The target here is a DUF4031 domain-containing protein, or possibly one domain of it. The binder is a nanobody, a single antibody domain that reaches its target mainly through three loops, CDR1, CDR2 and CDR3. Residues in both chains are numbered sequentially from the first one shown.

Target sequence: MTVYVDSLMSRGWKMRGHSVKNCHMFTDGDISELHDMAEAIGMKRSWFQNKRVPHYDLREVRRNDAIKLGAVSVTNREAVLIWRKMK

Starting nanobody: EVQLAESGGGLVEPGGSLRLSCAASGRTSSIDPMGWGRQAPGKQRELVATITRSGIAYYVDSVKGRFTISRDNAKNTVYLQMNSLKPEDTAVYYCNATLDTRISEDDTSWGQGTQVTVSS

Predicted structure:
Amino acid sequence: MTVYVDSLMSRGWKMRGHSVKNCHMFTDGDISELHDMAEAIGMKRSWFQNKRVPHYDLREVRRNDAIKLGAVSVTNREAVLIWRKMK
Amino acid sequence: EVQLAESGGGLVEPGGSLRLSCAASGRTSSIDPMGWGRQAPGKQRELVATITRSGIAYYVDSVKGRFTISRDNAKNTVYLQMNSLKPEDTAVYYCNATLDTRISEDDTSWGQGTQVTVSS
């Protein structure tokens, strides 16, 4: 199983006037593994972003949970390299 | 509006076993996932194990192979079988349940905890 999380970054989204950081959680393997991990960390399936790189957007707490449950932390540069191989 | 009641904690020797139970009541049809966390004195609460409604289980590395999480959806109950217990497993163990809603990631419900003490 290879589920990745990249780095937390501010992407312009705010909550109660504060900048909110998020990261991407994605897989280069079977999409069911991504969905299973997302469910296990409390993400709803409707939050799935079925885009060129299928992914979930995670805030810090969920990112930390994913890592503790086996997701692989990658730098944003590493994530881009993985994404390029996924077409 | 989800109530969680833990049981099964106690004092056990190293290498021993305990089985924790947690019954959920209230708005239980929206729960996914359920799980366990623990907090040792002077430390932050840490994740131990989680299980989805469909039964997919995940564990942190420190408990893999020793702990087994399971759930009975008909009883809205989650279990943690803890084998080969070590002194470092000593903590208050908390059950948690996450509501299957779009509300904030901060809406996880936690129980009051059950003490597990592993010492000779």

In the starting model, CDR1 and CDR2 lay over a helical patch of the target around Asp36, Met37, Glu39, Ala40 and Leu69. Tyr58 of the nanobody was central there, packing against four of those residues. CDR3 reached towards the target's Arg59 and Arg62, mostly through Glu105. Two framework residues, Leu47 and Val60, touched the edge of the patch near the target's Asp65 and Lys68. One awkward spot stood out: the nanobody's Asp32 sat close to the target's Glu39, which is also negative.

All the structures below, and every gain, loss or tie, are computer predictions and not laboratory measurements. Each candidate was built on the current lead, which at first was the starting design.

The first candidate combined two substitutions, tyrosine 58 to valine in CDR2 and serine 104 to tyrosine in CDR3. With both in place, the target was predicted to be engaged far worse than by the current lead, which stayed unchanged. Tyr58 had packed on the target's Asp36, Met37, Ala40 and Leu69 and hydrogen-bonded to the backbone of Met37, while Ser104 only grazed Arg59. The model found no reliable placement for the variant. Valine is much smaller than tyrosine and has no ring, so it probably could not fill the same space, though the change at 104 may have contributed.

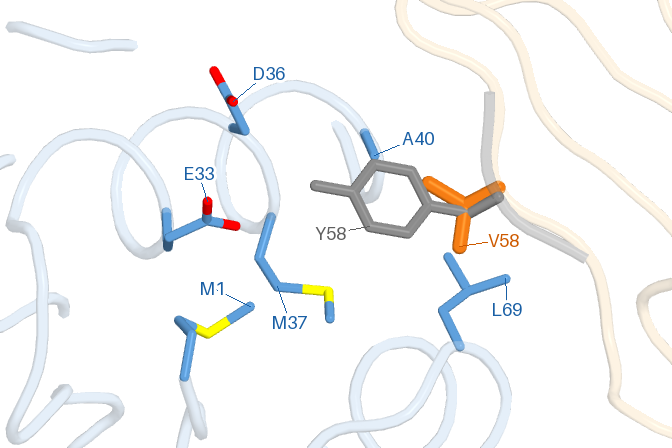
Tyrosine 58 to valine, with the old side chain in gray, the new one in orange and target residues including Asp36, Met37, Ala40 and Leu69 in blue. Dashes in these pictures mark polar contacts in a single prediction; the text goes by what most predictions agree on, which may be fewer bonds.

Next came arginine 102 to tryptophan, in CDR3. What it did to binding, by prediction, was weaken it severely, and the lead was kept. Arg102 had made only light contact with the target's Lys44 and Trp47, and the variant had no dependable pose. Contacts that slight do not explain so large a drop; the bulk of tryptophan may have been hard to accommodate.

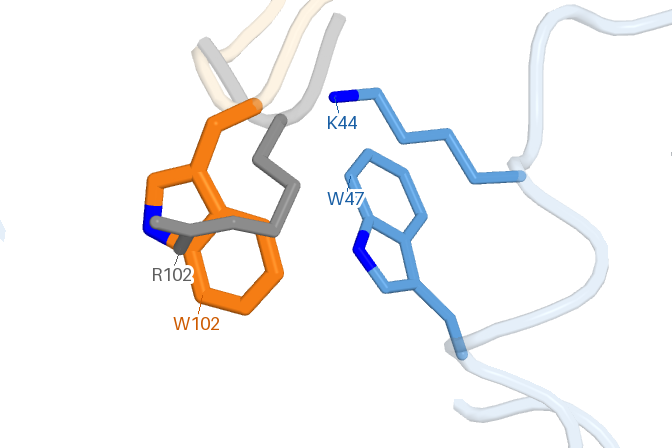
Arginine 102 to tryptophan, beside the target's Lys44 and Trp47.

Another candidate paired arginine 53 to tyrosine with isoleucine 56 to phenylalanine, both in CDR2. With the current lead as the baseline, the pair sharply lowered predicted affinity for the target, and it was dropped. Arg53 had sat lightly against the target's Glu39, and Ile56 had packed on Asp36. Again no trustworthy pose emerged. Losing a positive charge near Glu39 may have hurt, but the two changes cannot be separated.

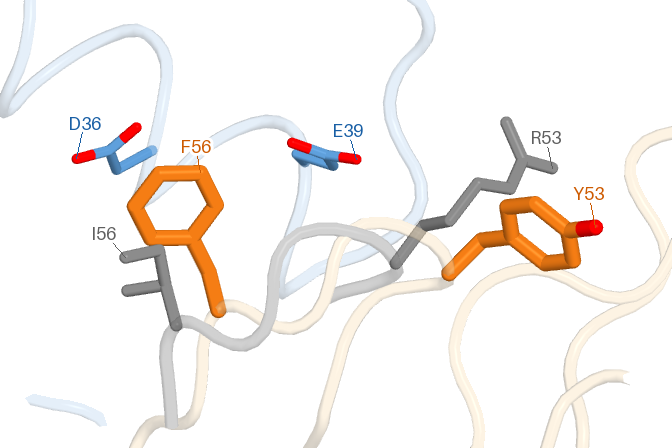
Arginine 53 to tyrosine and isoleucine 56 to phenylalanine, near the target's Glu39 and Asp36.

Position 58 was then revisited with tyrosine 58 to phenylalanine. In this model, the substitution appeared to leave the nanobody better at binding the target, and it became the current lead. Phe58 kept all the packing on the target's Asp36, Met37, Ala40 and Leu69 but gave up the hydrogen bond to Met37's backbone. Elsewhere, Arg53 gained a backbone hydrogen bond to Glu39, while Thr50 lost its bond to the backbone of Ala40. The likely reason is that the ring's packing matters most here, and a hydroxyl in mostly nonpolar surroundings may cost more than it returns.

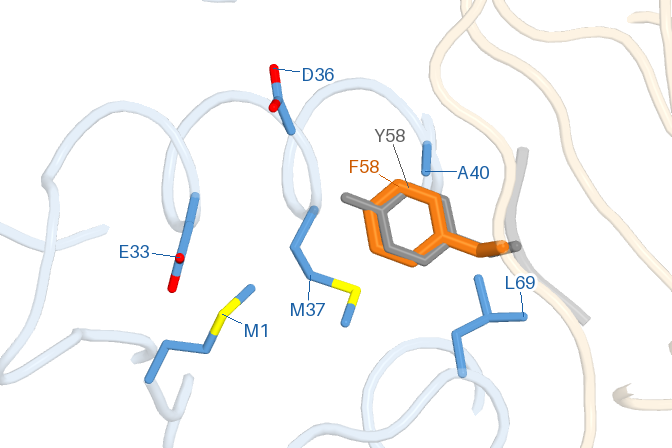
Tyrosine 58 to phenylalanine, against the target's Asp36, Met37, Ala40 and Leu69.

Serine 54 to histidine, also in CDR2, was predicted to be binding-neutral, so the lead did not change. Ser54 had only brushed the target's Glu39, whereas His54 hydrogen-bonded to it. In exchange, Arg53 lost its backbone hydrogen bond to that same residue, and Leu47 no longer packed on Lys68. The new polar contact was probably offset by those losses.

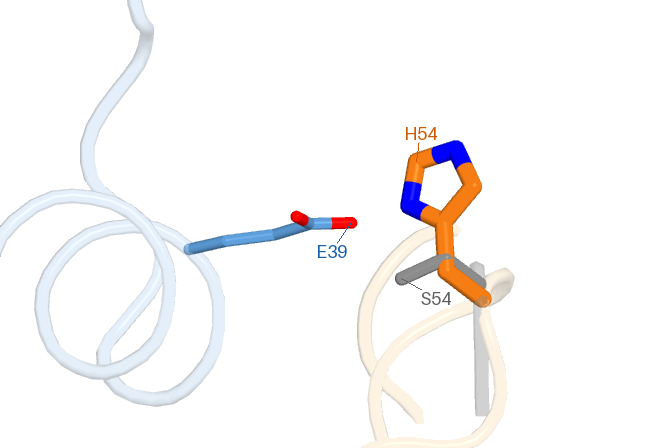
Serine 54 to histidine, facing the target's Glu39.

Two CDR3 substitutions followed together: arginine 102 to phenylalanine and glutamate 105 to glutamine. With them in place, the target was predicted to be engaged better than by the current lead, and both were carried forward. In the lead, Arg102 had hydrogen-bonded to the backbone of the target's Gly42 but sat near the like-charged Arg62, and Glu105 had formed a salt bridge with Arg59. Phe102 touched Lys44 and Trp47 only lightly. Gln105 packed across Met43, Trp47, Leu58, Arg59 and Arg62, and its side chain hydrogen-bonded to the backbones of Asp57 and Arg59. Removing the positive charge near Arg62 may have helped, but the model does not say how the gain divides between the two.

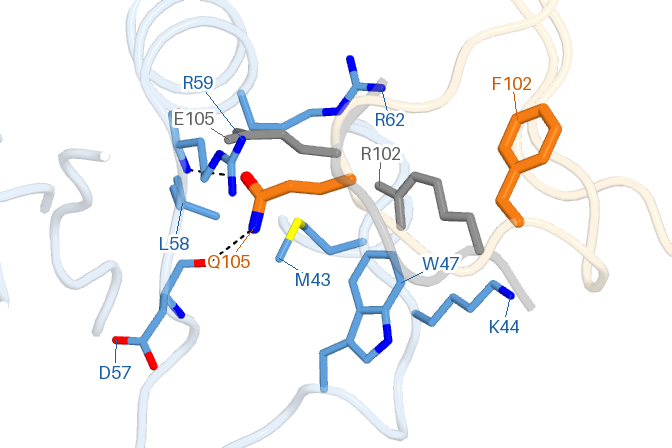
Arginine 102 to phenylalanine and glutamate 105 to glutamine, with the old binder laid onto the new pose, near the target's Trp47, Leu58, Arg59 and Arg62.

Serine 104 to threonine was a smaller change in the same loop. What it did to binding, by prediction, was leave it as it was, and the lead stood. Both side chains made the same light contact with the target's Trp47. The two are similar in size and polarity, which fits the tie.

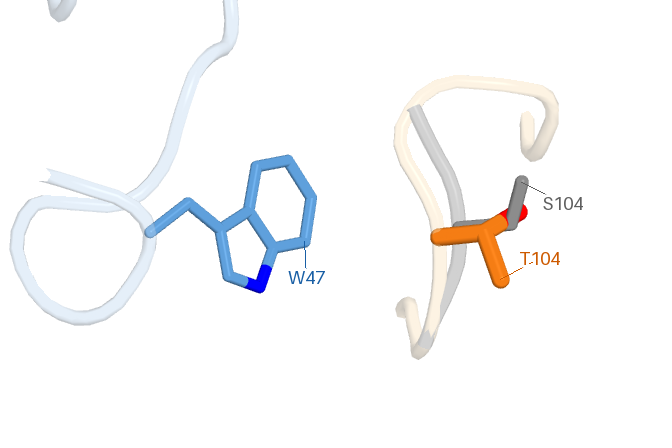
Serine 104 to threonine, beside the target's Trp47.

Aspartate 106 to asparagine tested a charge in CDR3. With the current lead as the baseline, it lowered predicted affinity for the target, and it was not kept. Asp106 had formed a salt bridge with the target's Arg59; Asn106 merely touched Arg62. Gln105 also lost its hydrogen bond to Asp57's backbone and its packing on Leu58. Asparagine is nearly the same size but uncharged, so the missing negative charge is the likeliest cause.

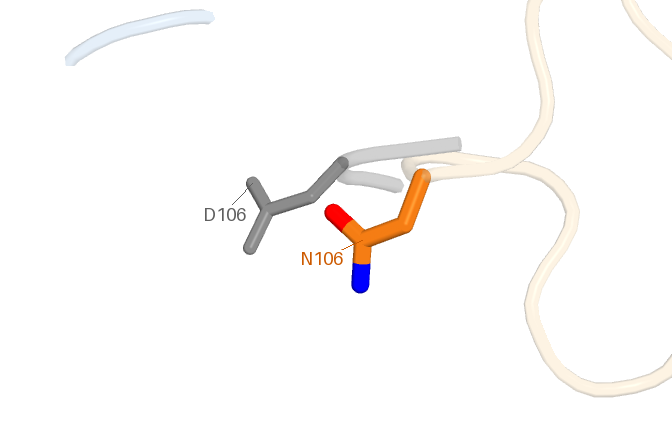
Aspartate 106 to asparagine, with the old binder laid onto the new pose and no target residue near enough to be drawn.

In CDR1, aspartate 32 was changed to glycine. In this model, the substitution appeared to leave the nanobody better at binding the target, and it joined the current lead. Asp32 had packed against the target's Glu39 despite the matching negative charge, while Gly32 scarcely met it. Some packing by Pro33 and Thr52 was lost, and Arg53 regained its backbone hydrogen bond to Glu39. Relief from charge repulsion probably outweighed the lost contact.

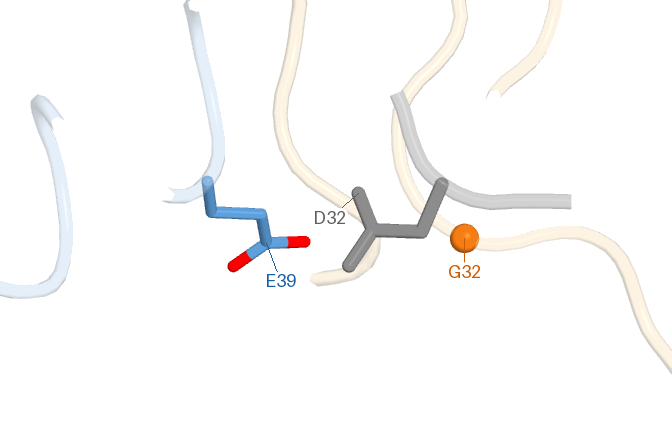
Aspartate 32 to glycine, next to the target's Glu39.

Aspartate 100 to glutamine, in CDR3, was predicted to be a heavy loss for binding, and the lead was retained. Asp100 had made a backbone hydrogen bond to the target's Lys44. Gln100 lost it and lightly touched Glu39, Gly42 and Met43 instead, while Phe102 lost its own backbone bond to Lys44. Glutamine has no negative charge to set against the positive lysine, which may be part of the reason.

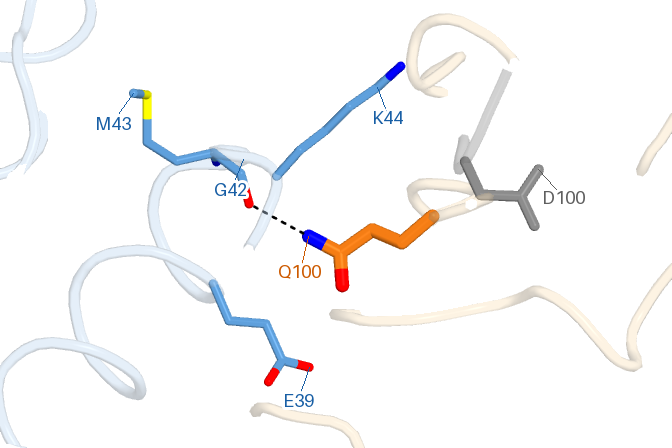
Aspartate 100 to glutamine, around the target's Lys44, Met43, Gly42 and Glu39.

The same position changed again in a pair, leucine 99 to isoleucine with aspartate 100 to threonine. With both in place, the target was predicted to be engaged far worse than by the current lead, which remained. Thr100 packed on the target's Lys44 but lost the backbone hydrogen bond, and Ile99 lost Leu99's faint contact with that lysine. Leu47, Thr50 and Thr98 each lost a contact too. Missing negative charge at 100 is again a plausible cause, though position 99 changed as well.

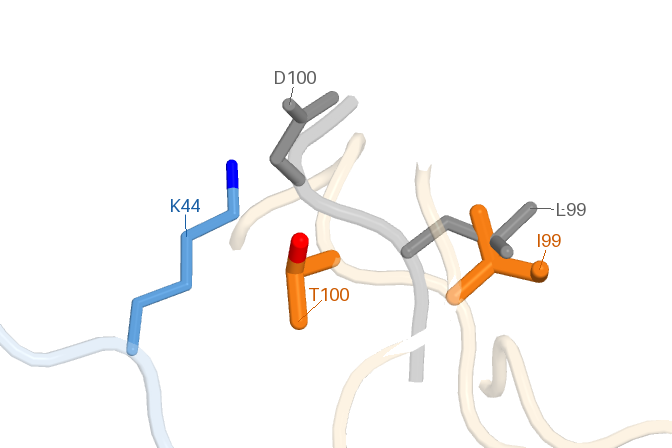
Leucine 99 to isoleucine and aspartate 100 to threonine, near the target's Lys44.

A further pair was aspartate 100 to serine with glutamine 105 to glutamate, the latter restoring the starting residue. What the pair did to binding, by prediction, was weaken it, so neither was adopted. Ser100 only skimmed the target's Lys44, without the backbone hydrogen bond. Glu105 lost Gln105's broad packing and its side-chain bonds to the backbones of Asp57 and Arg59. The shrunken contact at 105 probably mattered, but the shares cannot be told apart.

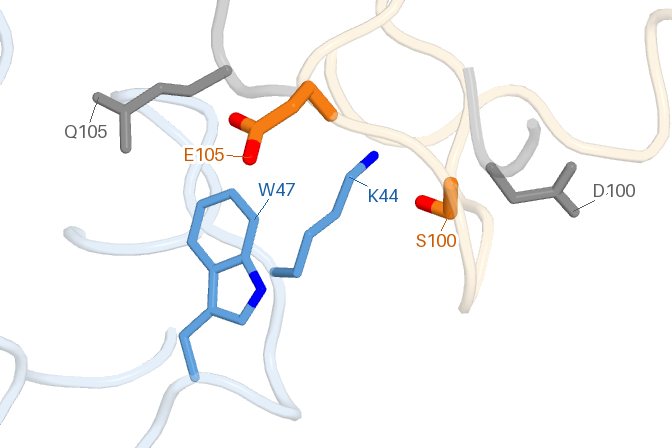
Aspartate 100 to serine and glutamine 105 to glutamate, with the old binder laid onto the new pose, near the target's Lys44 and Trp47.

Three substitutions then arrived at once: proline 33 to glycine in CDR1, and isoleucine 103 to threonine and aspartate 107 to glutamate in CDR3. With the current lead as the baseline, the trio raised predicted affinity for the target and became the new lead. Pro33 had packed on the target's Glu39; Gly33 made a backbone hydrogen bond to it. Thr103 touched Trp47 as lightly as Ile103 had, and Glu107 gained a backbone hydrogen bond to Arg62. Those two new bonds may account for the gain, but no single change can be credited.

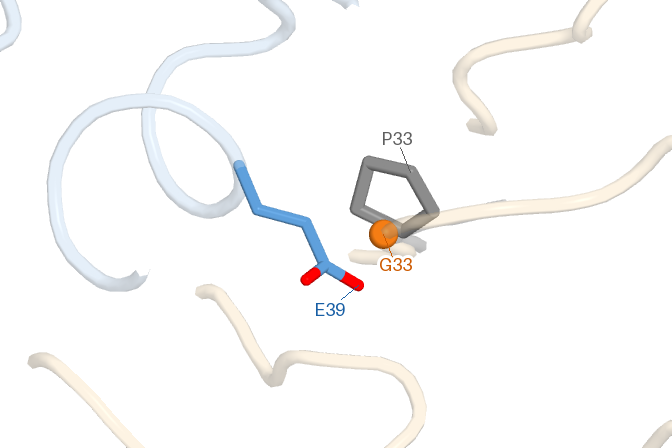
Proline 33 to glycine, beside the target's Glu39.

Another trio was threonine 50 to glutamine, phenylalanine 58 to tyrosine and serine 104 to leucine. In this model, it appeared to leave the nanobody far worse at binding the target, and the lead held. Gln50 kept its hydrogen bond to Ala40's backbone and added packing on Leu69, and Tyr58 recovered its bond to Met37's backbone. However, Leu104 lost touch with the target, and Asp100 and Phe102 lost their backbone bonds to Lys44. The larger side chains may have disturbed the fit, but the local contacts alone do not explain the size of the drop.

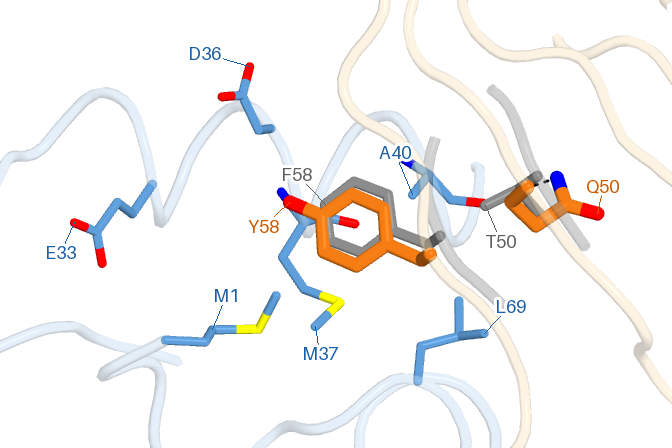
Threonine 50 to glutamine and phenylalanine 58 to tyrosine, against the target's Met37, Ala40 and Leu69.

Glycine 32 to leucine, threonine 52 to leucine and leucine 99 to alanine were tried together. The combination was predicted to be a severe loss for binding and was discarded. Gly32 had barely met the target's Glu39, Thr52 had packed on Asp36 and Glu39, and Leu99 had brushed Lys44. The variant settled into no reliable pose. Greasy leucines are a poor match for the two acids, which may be why.

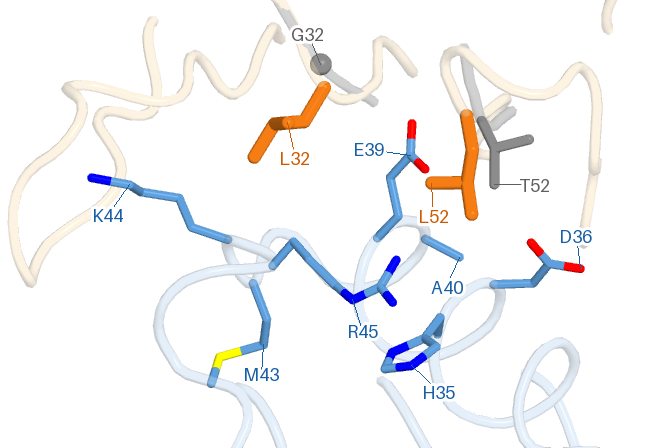
Glycine 32 to leucine and threonine 52 to leucine, with the variant laid onto the earlier design's pose, near the target's Asp36 and Glu39.

The next three were glycine 32 to aspartate, threonine 98 to asparagine and glutamate 107 to tyrosine. With them in place, the target was predicted to be engaged far worse than by the current lead, which was kept. Asp32 again sat near the target's like-charged Glu39, and Asn98 packed on Gly42 just as Thr98 had. Tyr107 lost the backbone hydrogen bond to Arg62. Asp100 gained a salt bridge with Lys44 but lost its backbone bond there. Renewed repulsion at Glu39 probably contributed.

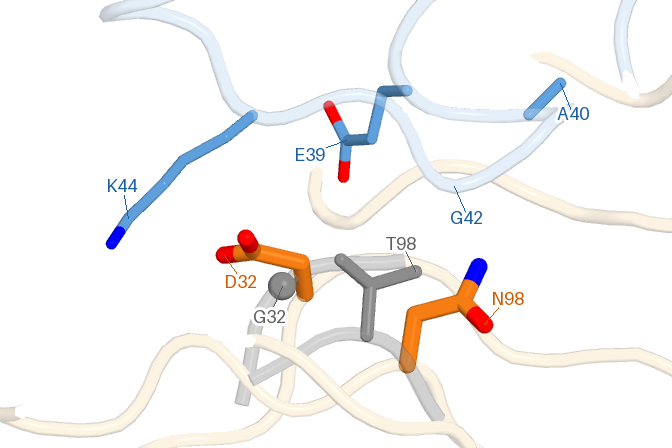
Glycine 32 to aspartate and threonine 98 to asparagine, near the target's Glu39 and Gly42.

Aspartate 106 to threonine returned to that charged CDR3 position. What it did to binding, by prediction, was weaken it greatly, and the lead did not change. Asp106 had packed on the target's Met15 and held a salt bridge with Arg59. Thr106 found other partners, hydrogen-bonding to Arg62 and to Gly42's backbone and packing on Lys44 and Trp47. Those apparently did not make up for the lost negative charge.

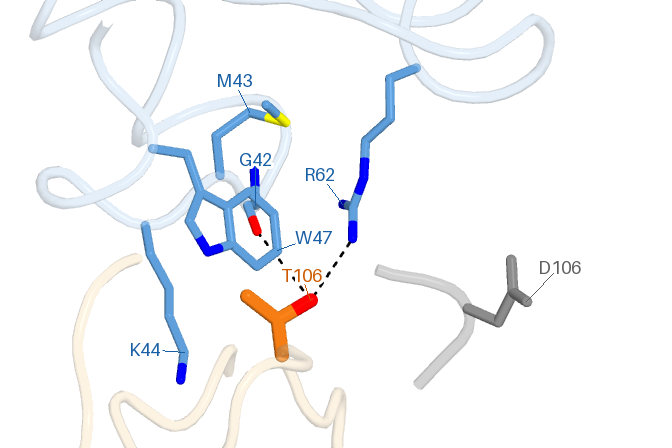
Aspartate 106 to threonine, with the old binder laid onto the new pose, among the target's Gly42, Lys44, Trp47 and Arg62.

The best design overall was therefore the lead set by the glycine 33, threonine 103 and glutamate 107 trio. It also carried Gly32, Phe58, Phe102 and Gln105, and it was predicted to bind far better than the starting nanobody.

Final nanobody: EVQLAESGGGLVEPGGSLRLSCAASGRTSSIGGMGWGRQAPGKQRELVATITRSGIAFYVDSVKGRFTISRDNAKNTVYLQMNSLKPEDTAVYYCNATLDTFTSQDETSWGQGTQVTVSS

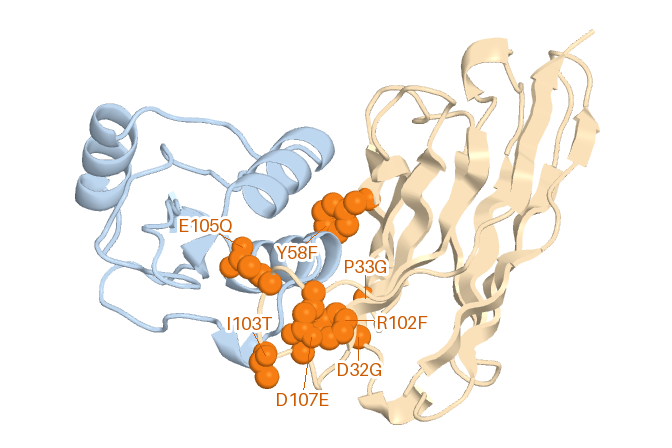
The whole final complex, with the target in pale blue, the nanobody in pale orange and the side chains that differ from the start as orange spheres.

What does this target want from a binder? On its helical patch, the predictions favored a flat aromatic side chain at position 58, packed on Asp36, Met37, Ala40 and Leu69. Phenylalanine did better than tyrosine when tested alone, and valine failed alongside another change. Next to Glu39, they favored no acid at position 32: glycine alone helped, and restoring aspartate in a trio went badly. Glycine at 33 looked useful, though it was never isolated. Small, polar threonines at 50 and 52 were part of the best design, and their larger or greasier replacements failed, but only in combinations.

In CDR3, negative charge was favored at two positions. Asp106 faces Arg59, and both replacements tested alone lost. Asp100 sits by Lys44, where glutamine alone lost heavily and threonine and serine lost in pairs. Position 105 seemed to want a neutral, polar side chain long enough to lie across Trp47, Leu58 and the two arginines; glutamine suited it, though always tested with a partner. Phenylalanine at 102 came in with that glutamine, while tryptophan there had failed on the starting design, so an aromatic at 102 is no general rule.

The things to avoid, on these predictions, are acids beside Glu39, loss of the acids facing Lys44 and Arg59, and loss of the ring at 58. A new hydrogen bond is no guarantee either, since several candidates gained one and still fell behind.